Predicted effects of side-chain replacements in a minibinder against RadC

The most distinctive residue of this site is a leucine near the end of the target chain, an exposed greasy side chain on a helix that also carries charged residues. The target is the DNA repair protein RadC from Bacteroidota, and the sequence shown may be only one of its domains. The binder is a minibinder of 91 residues. Structures and effects alike are computed, the effects from scores of the modelled interface, and nothing here is measured in an experiment.

Target sequence: MKDLNNSVVAEIQISYKPAISDKPIIKTALDAYTIMRKYFNPDTIAYKEQLVIMYLNSLGRVIGVYGLSEGGTKFTIADIKIVFTIALNTASSAFIIAHNHPSGNLKPSQADIDLTSRLREAAKLMDMKLLDHLIISPFGREFFSFENDIL
Starting binder sequence: GKSEIEEIAELAKGDNNFKLLLAILLVFAKDDKKEVEKVVEKLIKAIKKKKGPIKVKVTIKYNGSSITMESKLTPKSIKILEKFLKELEKQ

The two are predicted to dock like this:
């Protein structure tokens, strides 16, 4: 049972981290990784799971990158509403999600697989595409891509 | 070829609140398909009884969290809801 006064319930903060002055076009999983990794807190990436979402327009150009949750592995139904609310407010047509495994193990959990499946189907209803889901290691520059790597 | 879900999205084009309602119901259906089916059936019944536009408020409680979605539904929504219900039954 979640504490009703944690950051998810009490107030949902959407933060921009506009470290990128240009809005590049994303063509590969490595492109996405290179940008999204910068939005993980280097002080906590080996200790806490974070979820980061990158929104793209129809040309594949980055619109923005948002941190959605920290300190938990559980993706709530309220988080899903926020994902698509941001998409509507930014006129996004696609998105990529990324989260880290503090251990460095890149193998997706069943929860990661289920989340990806749920978001992919919900995105279709919103006229959007989930282009990829990245799992990021705190160590080195390794990642797993749901679209490109073998489960 | 377009999936049934993509066809539903096209039929609901321009109605972002309705699409959001359906998207959330689809996600929740993974956890409680029967409850989602019951909600959709109630919505269809309410539109048919009113024979005109209705405003609905759907509240979902899940793992101690609660969200509320509002939508304006019309008789045109019936076809979309029936198609959505049929898609849920396949899953």
């Amino acid at each position: 049972m979640k504490d009703l006064n944690n950051s998810v319930v009490a107030e949902i903060q959407i933060s921009y981290k506009p470290a990128i002055s240009d809005k590049p076009i994303i063509k590969t999983a490595l492109d996405a990784y290179t940008i999204m990794r910068k939005y993980f807190n280097p002080d906590t990436i080996a200790y806490k799971e974070q979820l980061v979402i990158m929104y793209l327009n129809s040309l594949g150009r980055v619109i923005g990158v948002y941190g959605l949750s920290e300190g938990g592995t559980k993706f709530t139904i309220a988080d899903i509403k926020i994902v698509f609310t941001i998409a509507l407010n930014t006129a996004s047509s696609a998105f990529i999600i990324a989260h880290n495994h503090p251990s460095g193990n890149l193998k997706p959990s069943q929860a990661d697989i289920d989340l990806t499946s749920r978001l992919r189907e919900a995105a279709k209803l919103m006229d959007m595409k989930l282009l990829d889901h990245l799992i990021i290691s705190p160590f080195g520059r390794e990642f797993f891509s749901f679209e490109n790597d073998i489960l | 070829g377009k999936s049934e879900i993509e066809e539903i999205a096209e039929l609901a084009k321009g109605d972002n609140n309705f699409k959001l309602l359906l998207a959330i119901l689809l996600v929740f259906a993974k956890d409680d398909k029967k409850e989602v089916e019951k909600v959709v059936e109630k919505l269809i019944k309410a539109i048919k009884k009113k024979k005109g536009p209705i405003k609905v408020k759907v509240t979902i409680k899940y793992n101690g969290s609660s969200i509320t979605m509002e939508s304006k539904l019309t008789p045109k929504s019936i076809k979309i809801l029936e198609k959505f219900l049929k898609e849920l039954e396949k899953q």

That leucine is target Leu125. In the starting model, binder helix 1 covers it with Ile5, Ile8 and Ala9, and binder helix 2 reaches it with Leu22, Ala23 and Leu26. Around it the target offers two kinds of surface. One is greasy: Ile77, Ala78, Ile80, Phe84, Leu88, Ala122 and Met126. The other is charged: Lys81, Arg118 and Lys124 are positive, while Glu121 and Asp127 are negative. Binder Lys19 pairs with target Asp127, binder Asp31 pairs with target Arg118, and binder strand 2 lies along target Ile77 and Ala78. Each mutant below is compared with the working design, which is the best binder found up to that point.

The first mutant carries one replacement, Ile24Glu, in the middle of binder helix 2. The predicted effect of Ile24Glu on binding, judged against the working design, is a reduction. Ile24 sits snugly against target Ile77, Ile80 and Lys81, whereas Glu24 keeps only loose contact with them. Binder Leu22 also loses its hold on target Leu125. The likely reason is that a charged side chain is poorly suited to a surface made largely of isoleucine, even with a lysine nearby. The starting binder remains the working design.

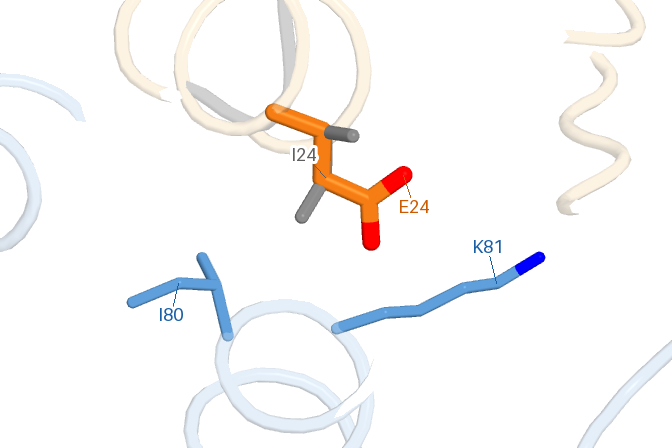
Close-up of Ile24Glu, with the old binder laid onto the new pose: the old side chain is gray, the new one orange, and target Ile80 and Lys81 are blue. Dashes in these pictures mark polar contacts in a single prediction; the discussion ignores those that don't recur across predictions.

The next mutant combines Ile5Glu on binder helix 1 with Lys30Ser on binder helix 2. Following Ile5Glu and Lys30Ser, the complex with the target is predicted to be less stable. Ile5 rests on target Lys124 and Leu125. Glu5 still touches both, but it also comes close to target Glu121, and the like charges probably repel. Ser30 keeps the contact that Lys30 makes with target Arg118. The whole binder shifts in the model, and the pairing of binder Asp31 with target Arg118 is lost, although binder Gln91 now hydrogen-bonds to target Arg118 and Glu121. The two replacements are not separated, so neither can be blamed alone. The working design is unchanged.

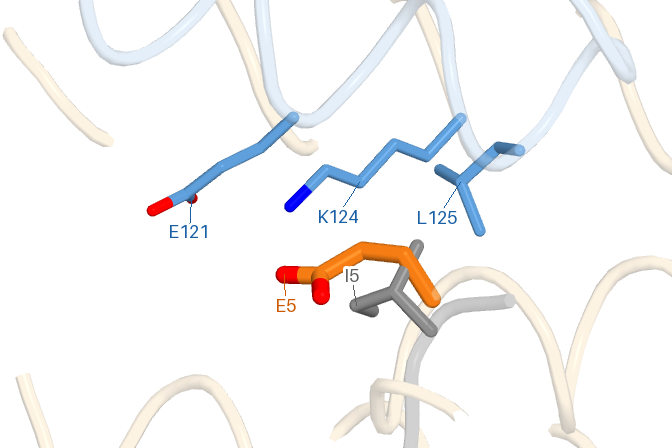
Close-up of Ile5Glu, with target Glu121, Lys124 and Leu125 drawn.

The next mutant brings together Lys19Arg and Lys30Gly, both on binder helix 2. The binding call for Lys19Arg with Lys30Gly is a predicted improvement relative to the working design. Lys19 lies against target Met126 and pairs with target Asp127. Arg19 does both and adds side-chain hydrogen bonds to the backbone of target Leu125 and Met126. Gly30 has only slight contact with target Arg118, where Lys30 had rested firmly. The new hydrogen bonds of Arg19 may account for part of the gain, but losing a lysine beside a target arginine could also help, and the pair does not tell them apart. Both replacements are carried forward.

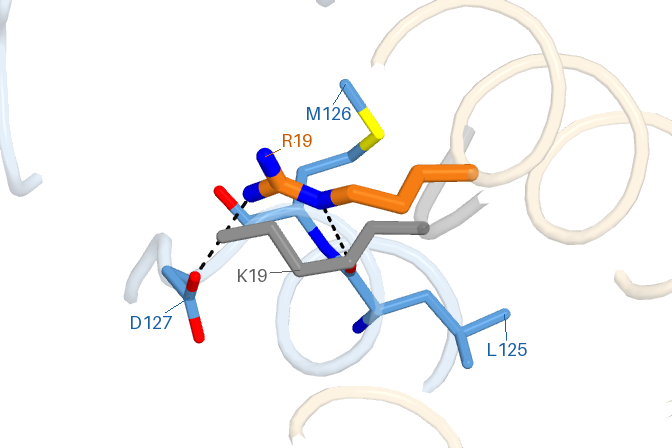
Close-up of Lys19Arg, with target Leu125, Met126 and Asp127 drawn.

The next mutant has a single replacement, Leu26Tyr, on binder helix 2. Relative to the working design, Leu26Tyr probably binds better, according to the prediction. Leu26 is in contact with target Glu121, Ala122 and Leu125. Tyr26 keeps Glu121 and Ala122 but gives up Leu125, and the binder shifts slightly as a whole. Counted by contacts alone this looks like a loss, so the contacts do not explain the gain. One possibility is that tyrosine, being partly polar, is more at ease than leucine beside a charged residue such as target Glu121. Because the replacement is made alone, the predicted gain belongs to it. Tyr26 joins the working design.

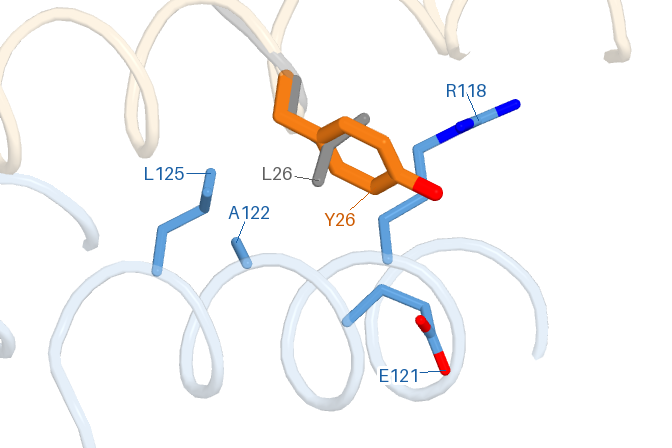
Close-up of Leu26Tyr, with target Arg118, Glu121, Ala122 and Leu125 drawn.

The next mutant pairs Ile24Thr on binder helix 2 with Ile67Val on binder strand 2. With Ile24Thr and Ile67Val, the predicted affinity of the binder for the target rises. Thr24 keeps target Ile80 but lets go of target Ile77 and Lys81. Val67 stays on target Ile77 and exchanges Ala78 for Lys81. Nearby, binder Leu20 now meets target Lys81 and Phe84, and binder Ile60 meets target Ile77. The smaller side chains may let these neighbors settle closer, though which replacement matters more is unknown. Position 24 evidently accepts a small, uncharged threonine in this setting, whereas glutamate there is predicted to be harmful. Both replacements are kept.

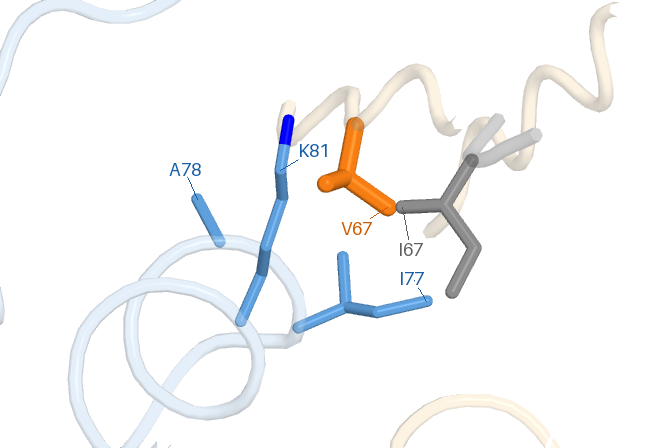
Close-up of Ile67Val, with target Ile77, Ala78 and Lys81 drawn.

The next mutant joins Arg19Trp on binder helix 2 to Lys61Glu on binder strand 1. The predicted effect of Arg19Trp with Lys61Glu, judged against the working design, is a large reduction. Arg19 pairs with target Asp127, lies on target Met126 and hydrogen-bonds to its backbone, while Lys61 has no lasting contact with the target. The model of this mutant is too uncertain for its new contacts to be read. Tryptophan has no charge to offer target Asp127, which probably contributes, but the share due to Lys61Glu is unknown. The working design keeps Arg19 and Lys61.

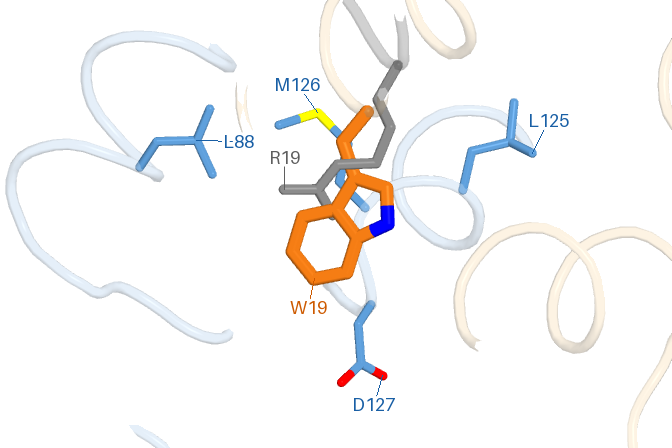
Close-up of Arg19Trp, with target Leu88, Leu125, Met126 and Asp127 drawn.

The next mutant combines Lys13Arg, in the loop between binder helices 1 and 2, with Tyr62Ser on binder strand 1. Following Lys13Arg and Tyr62Ser, the complex with the target is predicted to be more stable. Lys13 only grazes target Asp127, whereas Arg13 forms a salt bridge with it, next to the one from Arg19. Tyr62 has no lasting contact, and Ser62 just brushes target Ile77. Binder Thr24 also gains target Lys81, and binder Val27 gains target Phe84. The new salt bridge is a plausible source of the gain, but Tyr62Ser is not tested apart from it. Both replacements enter the working design.

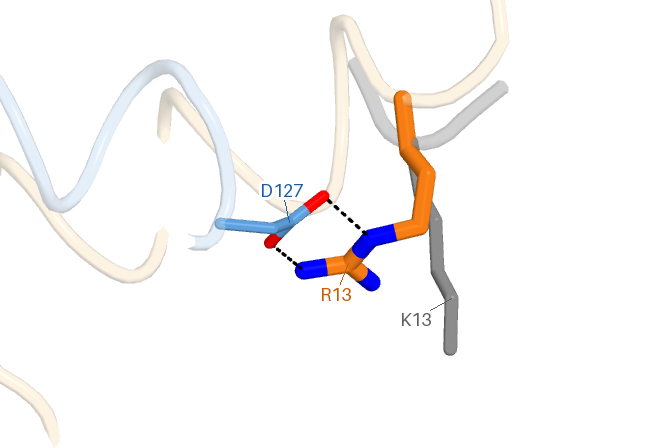
Close-up of Lys13Arg, with target Asp127 drawn.

The next mutant carries Asn16Asp at the start of binder helix 2 and Ser65Asp on binder strand 2. The binding call for Asn16Asp with Ser65Asp is predicted to be unchanged relative to the working design. Asp16 rests on target Leu88 just as Asn16 does. Ser65 lies at the margin, loosely near target Thr76, Ile77 and Ala78, and Asp65 stays equally loose while also nearing target Ala10. So little changes at either position that a neutral result is unsurprising. Neither replacement is adopted.

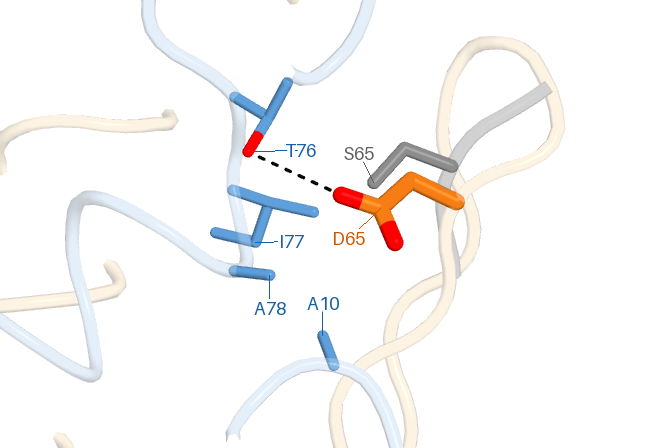
Close-up of Ser65Asp in the mutant that also carries Asn16Asp, with target Ala10, Thr76, Ile77 and Ala78 drawn.

The next mutant tests Ser65Asp by itself. Relative to the working design, Ser65Asp probably binds the same, according to the prediction. Here Asp65 settles against target Thr76, a firmer contact than Ser65 makes, yet nothing is gained overall. This edge of the interface probably contributes little, and a polar threonine has no charge with which to reward the aspartate. The working design retains Ser65.

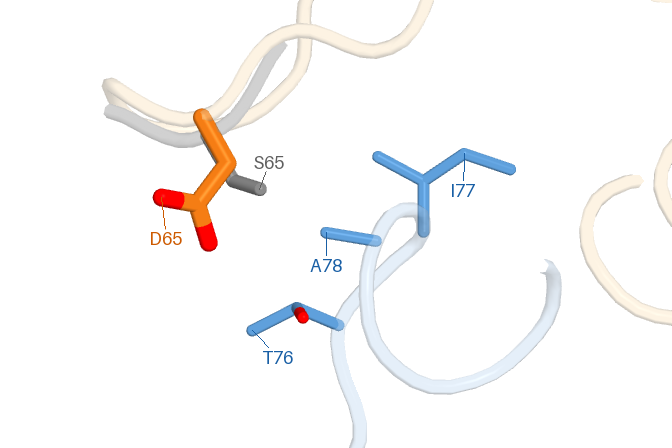
Close-up of Ser65Asp made alone, with target Thr76, Ile77 and Ala78 drawn.

The next mutant joins Phe28Met and Gly30Asp, both on binder helix 2. With Phe28Met and Gly30Asp, the predicted affinity of the binder for the target falls. Met28 still covers target Ile77, as Phe28 does. Asp30 forms a salt bridge with target Arg118, which Gly30 hardly contacts, but it also lies close to target Asp114. That like charge may offset the new pairing. Binder Thr24 loses target Lys81 and binder Val27 loses target Phe84. The loss cannot be assigned to either replacement, and the working design keeps Phe28 and Gly30.

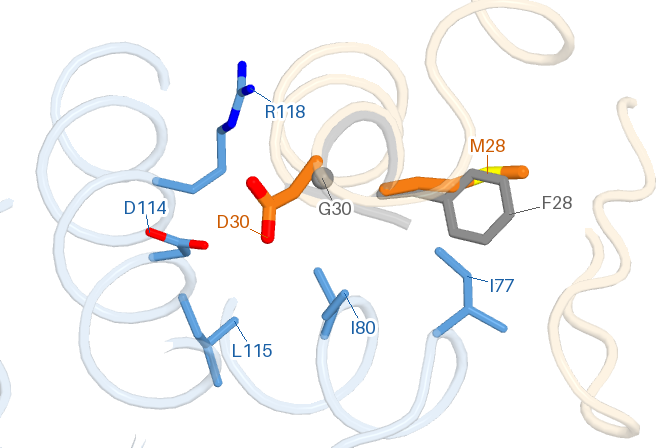
Close-up of Gly30Asp and Phe28Met, with target Ile77, Ile80, Asp114, Leu115 and Arg118 drawn.

The next mutant has one replacement, Lys55Asn, on binder strand 1. The predicted effect of Lys55Asn on binding, judged against the working design, is neutral. Neither Lys55 nor Asn55 has a lasting contact with the target, which fits the result. Binder Ser65 moves onto target Thr76, without visible benefit. Lys55 stays.

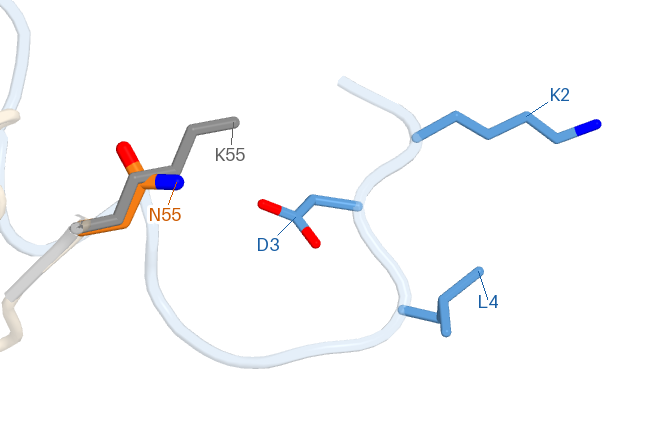
Close-up of Lys55Asn, with target Lys2, Asp3 and Leu4 drawn.

The next mutant combines Gly1Ser at the start of the binder with Asn63Gly in the loop between its strands. Following Gly1Ser and Asn63Gly, the complex with the target is predicted to be equally stable. Position 1 is away from the target before and after. Asn63 has a faint contact with target Lys74, and Gly63 loses it. The backbone of binder Tyr26 gains a hydrogen bond to target Arg118, but the prediction does not move. Such a marginal contact at position 63 probably has little to lose. The working design stands.

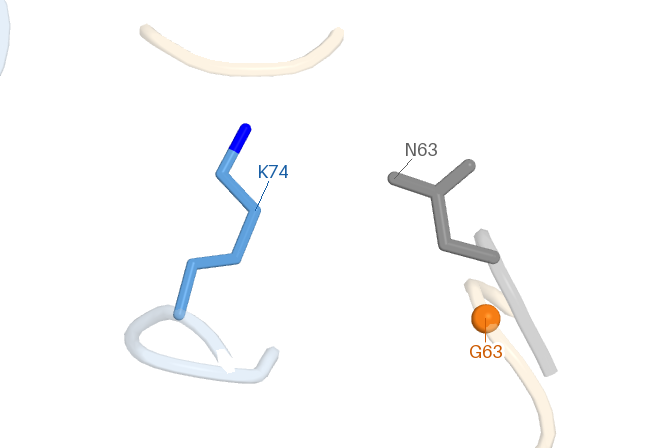
Close-up of Asn63Gly, with target Lys74 drawn.

The next mutant carries Asn16Thr and Ala23Gly, both on binder helix 2. The binding call for Asn16Thr with Ala23Gly is predicted to be greatly weakened relative to the working design. Thr16 still rests on target Leu88. Ala23 is nestled against target Phe84, Leu125 and Met126, and Gly23, with no side chain to fill that space, has only faint contact there. Binder Thr24 also loses target Ile80 and Lys81, and binder Glu87 comes near target Glu121, a like charge. The lost methyl group is the likelier culprit, though the pair leaves this unproven. Asn16 and Ala23 are kept.

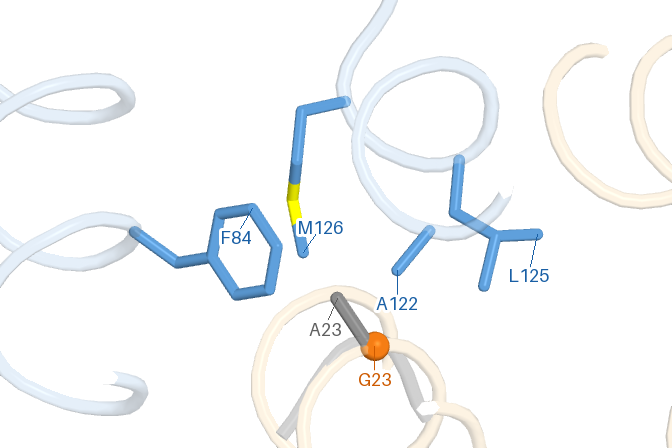
Close-up of Ala23Gly, with target Phe84, Ala122, Leu125 and Met126 drawn.

The next mutant has one replacement, Glu41Lys, on binder helix 3. Relative to the working design, Glu41Lys probably binds the same, according to the prediction. Even this reversal of charge has little to act on, since neither side chain makes lasting contact with the target. The side chain of binder Ser65 gains a hydrogen bond to the backbone of target Ala78, with no overall effect. Glu41 remains.

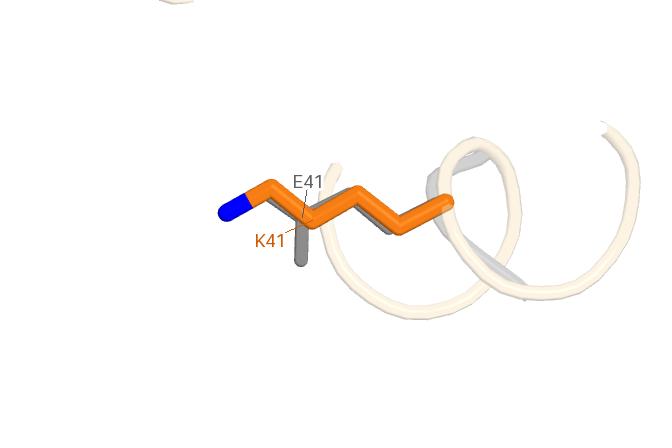
Close-up of Glu41Lys, with no target residue near enough to be drawn.

The next mutant pairs Ser66Asp on binder strand 2 with Phe84Tyr on binder helix 4. With Ser66Asp and Phe84Tyr, the predicted affinity of the binder for the target stays where it was. Ser66 has a faint contact with target Ile77 that Asp66 lacks. Binder Phe84 and its replacement Tyr84 both touch target Leu125 only lightly. Binder Tyr26 loses its contact with target Arg118, yet no penalty is predicted. Both positions seem too marginal to matter much. Neither replacement is adopted.

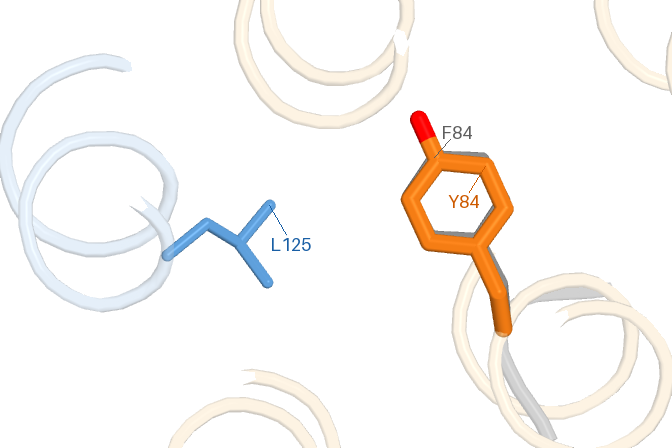
Close-up of the binder replacement Phe84Tyr, with target Leu125 drawn.

The next mutant combines Asp31Glu on binder helix 2 with Glu70Ala on binder strand 2. The predicted effect of Asp31Glu with Glu70Ala, judged against the working design, is neutral. Asp31 grazes target Phe75 and Glu31 grazes target Lys74 instead, while position 70 has no lasting contact either way. The backbone of binder Tyr26 again gains a hydrogen bond to target Arg118. Asp31Glu keeps the negative charge, so little change is expected there. The working design is left as it is.

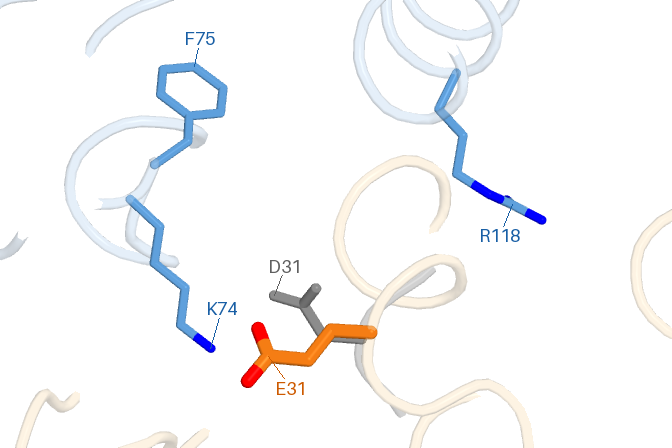
Close-up of Asp31Glu, with target Lys74, Phe75 and Arg118 drawn.

The best design overall is therefore the one that gained Lys13Arg and Tyr62Ser. It also holds Lys19Arg, Ile24Thr, Leu26Tyr, Lys30Gly and Ile67Val, and it is predicted to bind far better than the starting binder.

Best binder sequence: GKSEIEEIAELARGDNNFRLLLATLYVFAGDDKKEVEKVVEKLIKAIKKKKGPIKVKVTIKSNGSSVTMESKLTPKSIKILEKFLKELEKQ

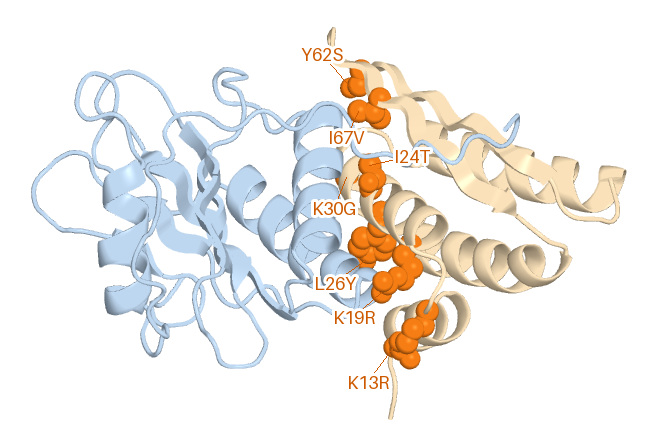
The whole complex of the best design, with the target pale blue, the binder pale orange, and the side chains that differ from the starting binder shown as orange spheres.

What this target wants, as far as the predictions go, is a greasy face with positive charge at one end. Binder Ile5, Ile8, Ala9 and Ala23 cover target Leu125, and the predictions favor leaving them greasy. Glutamate at position 5 and glycine at position 23 both appear in weakened mutants, each alongside a second replacement, so those two warnings are likely rather than certain.

At target Asp127 the predictions favor arginine at binder positions 13 and 19. Both arginines arrive in improved pairs, and tryptophan at position 19 appears in a much weaker one. Against target Ile77, Ile80 and Lys81, position 24 takes threonine, in a pair that improves, but not glutamate, which fails alone. Valine at position 67 shares the credit with that threonine. Tyrosine at position 26, beside target Glu121 and Ala122, is the one gain that rests on a single replacement.

Position 30, near target Arg118, is less clear. Glycine appears in an improved pair, and serine and aspartate in weakened ones, so a salt bridge there is no guarantee of a gain. Positions 41, 55 and 65 tolerate the replacements tried alone, and effort there is predicted to return little. Above all, the predictions advise against putting a negative charge into the greasy center or close to the target's own acids, and against hollowing out the helix that faces target Leu125.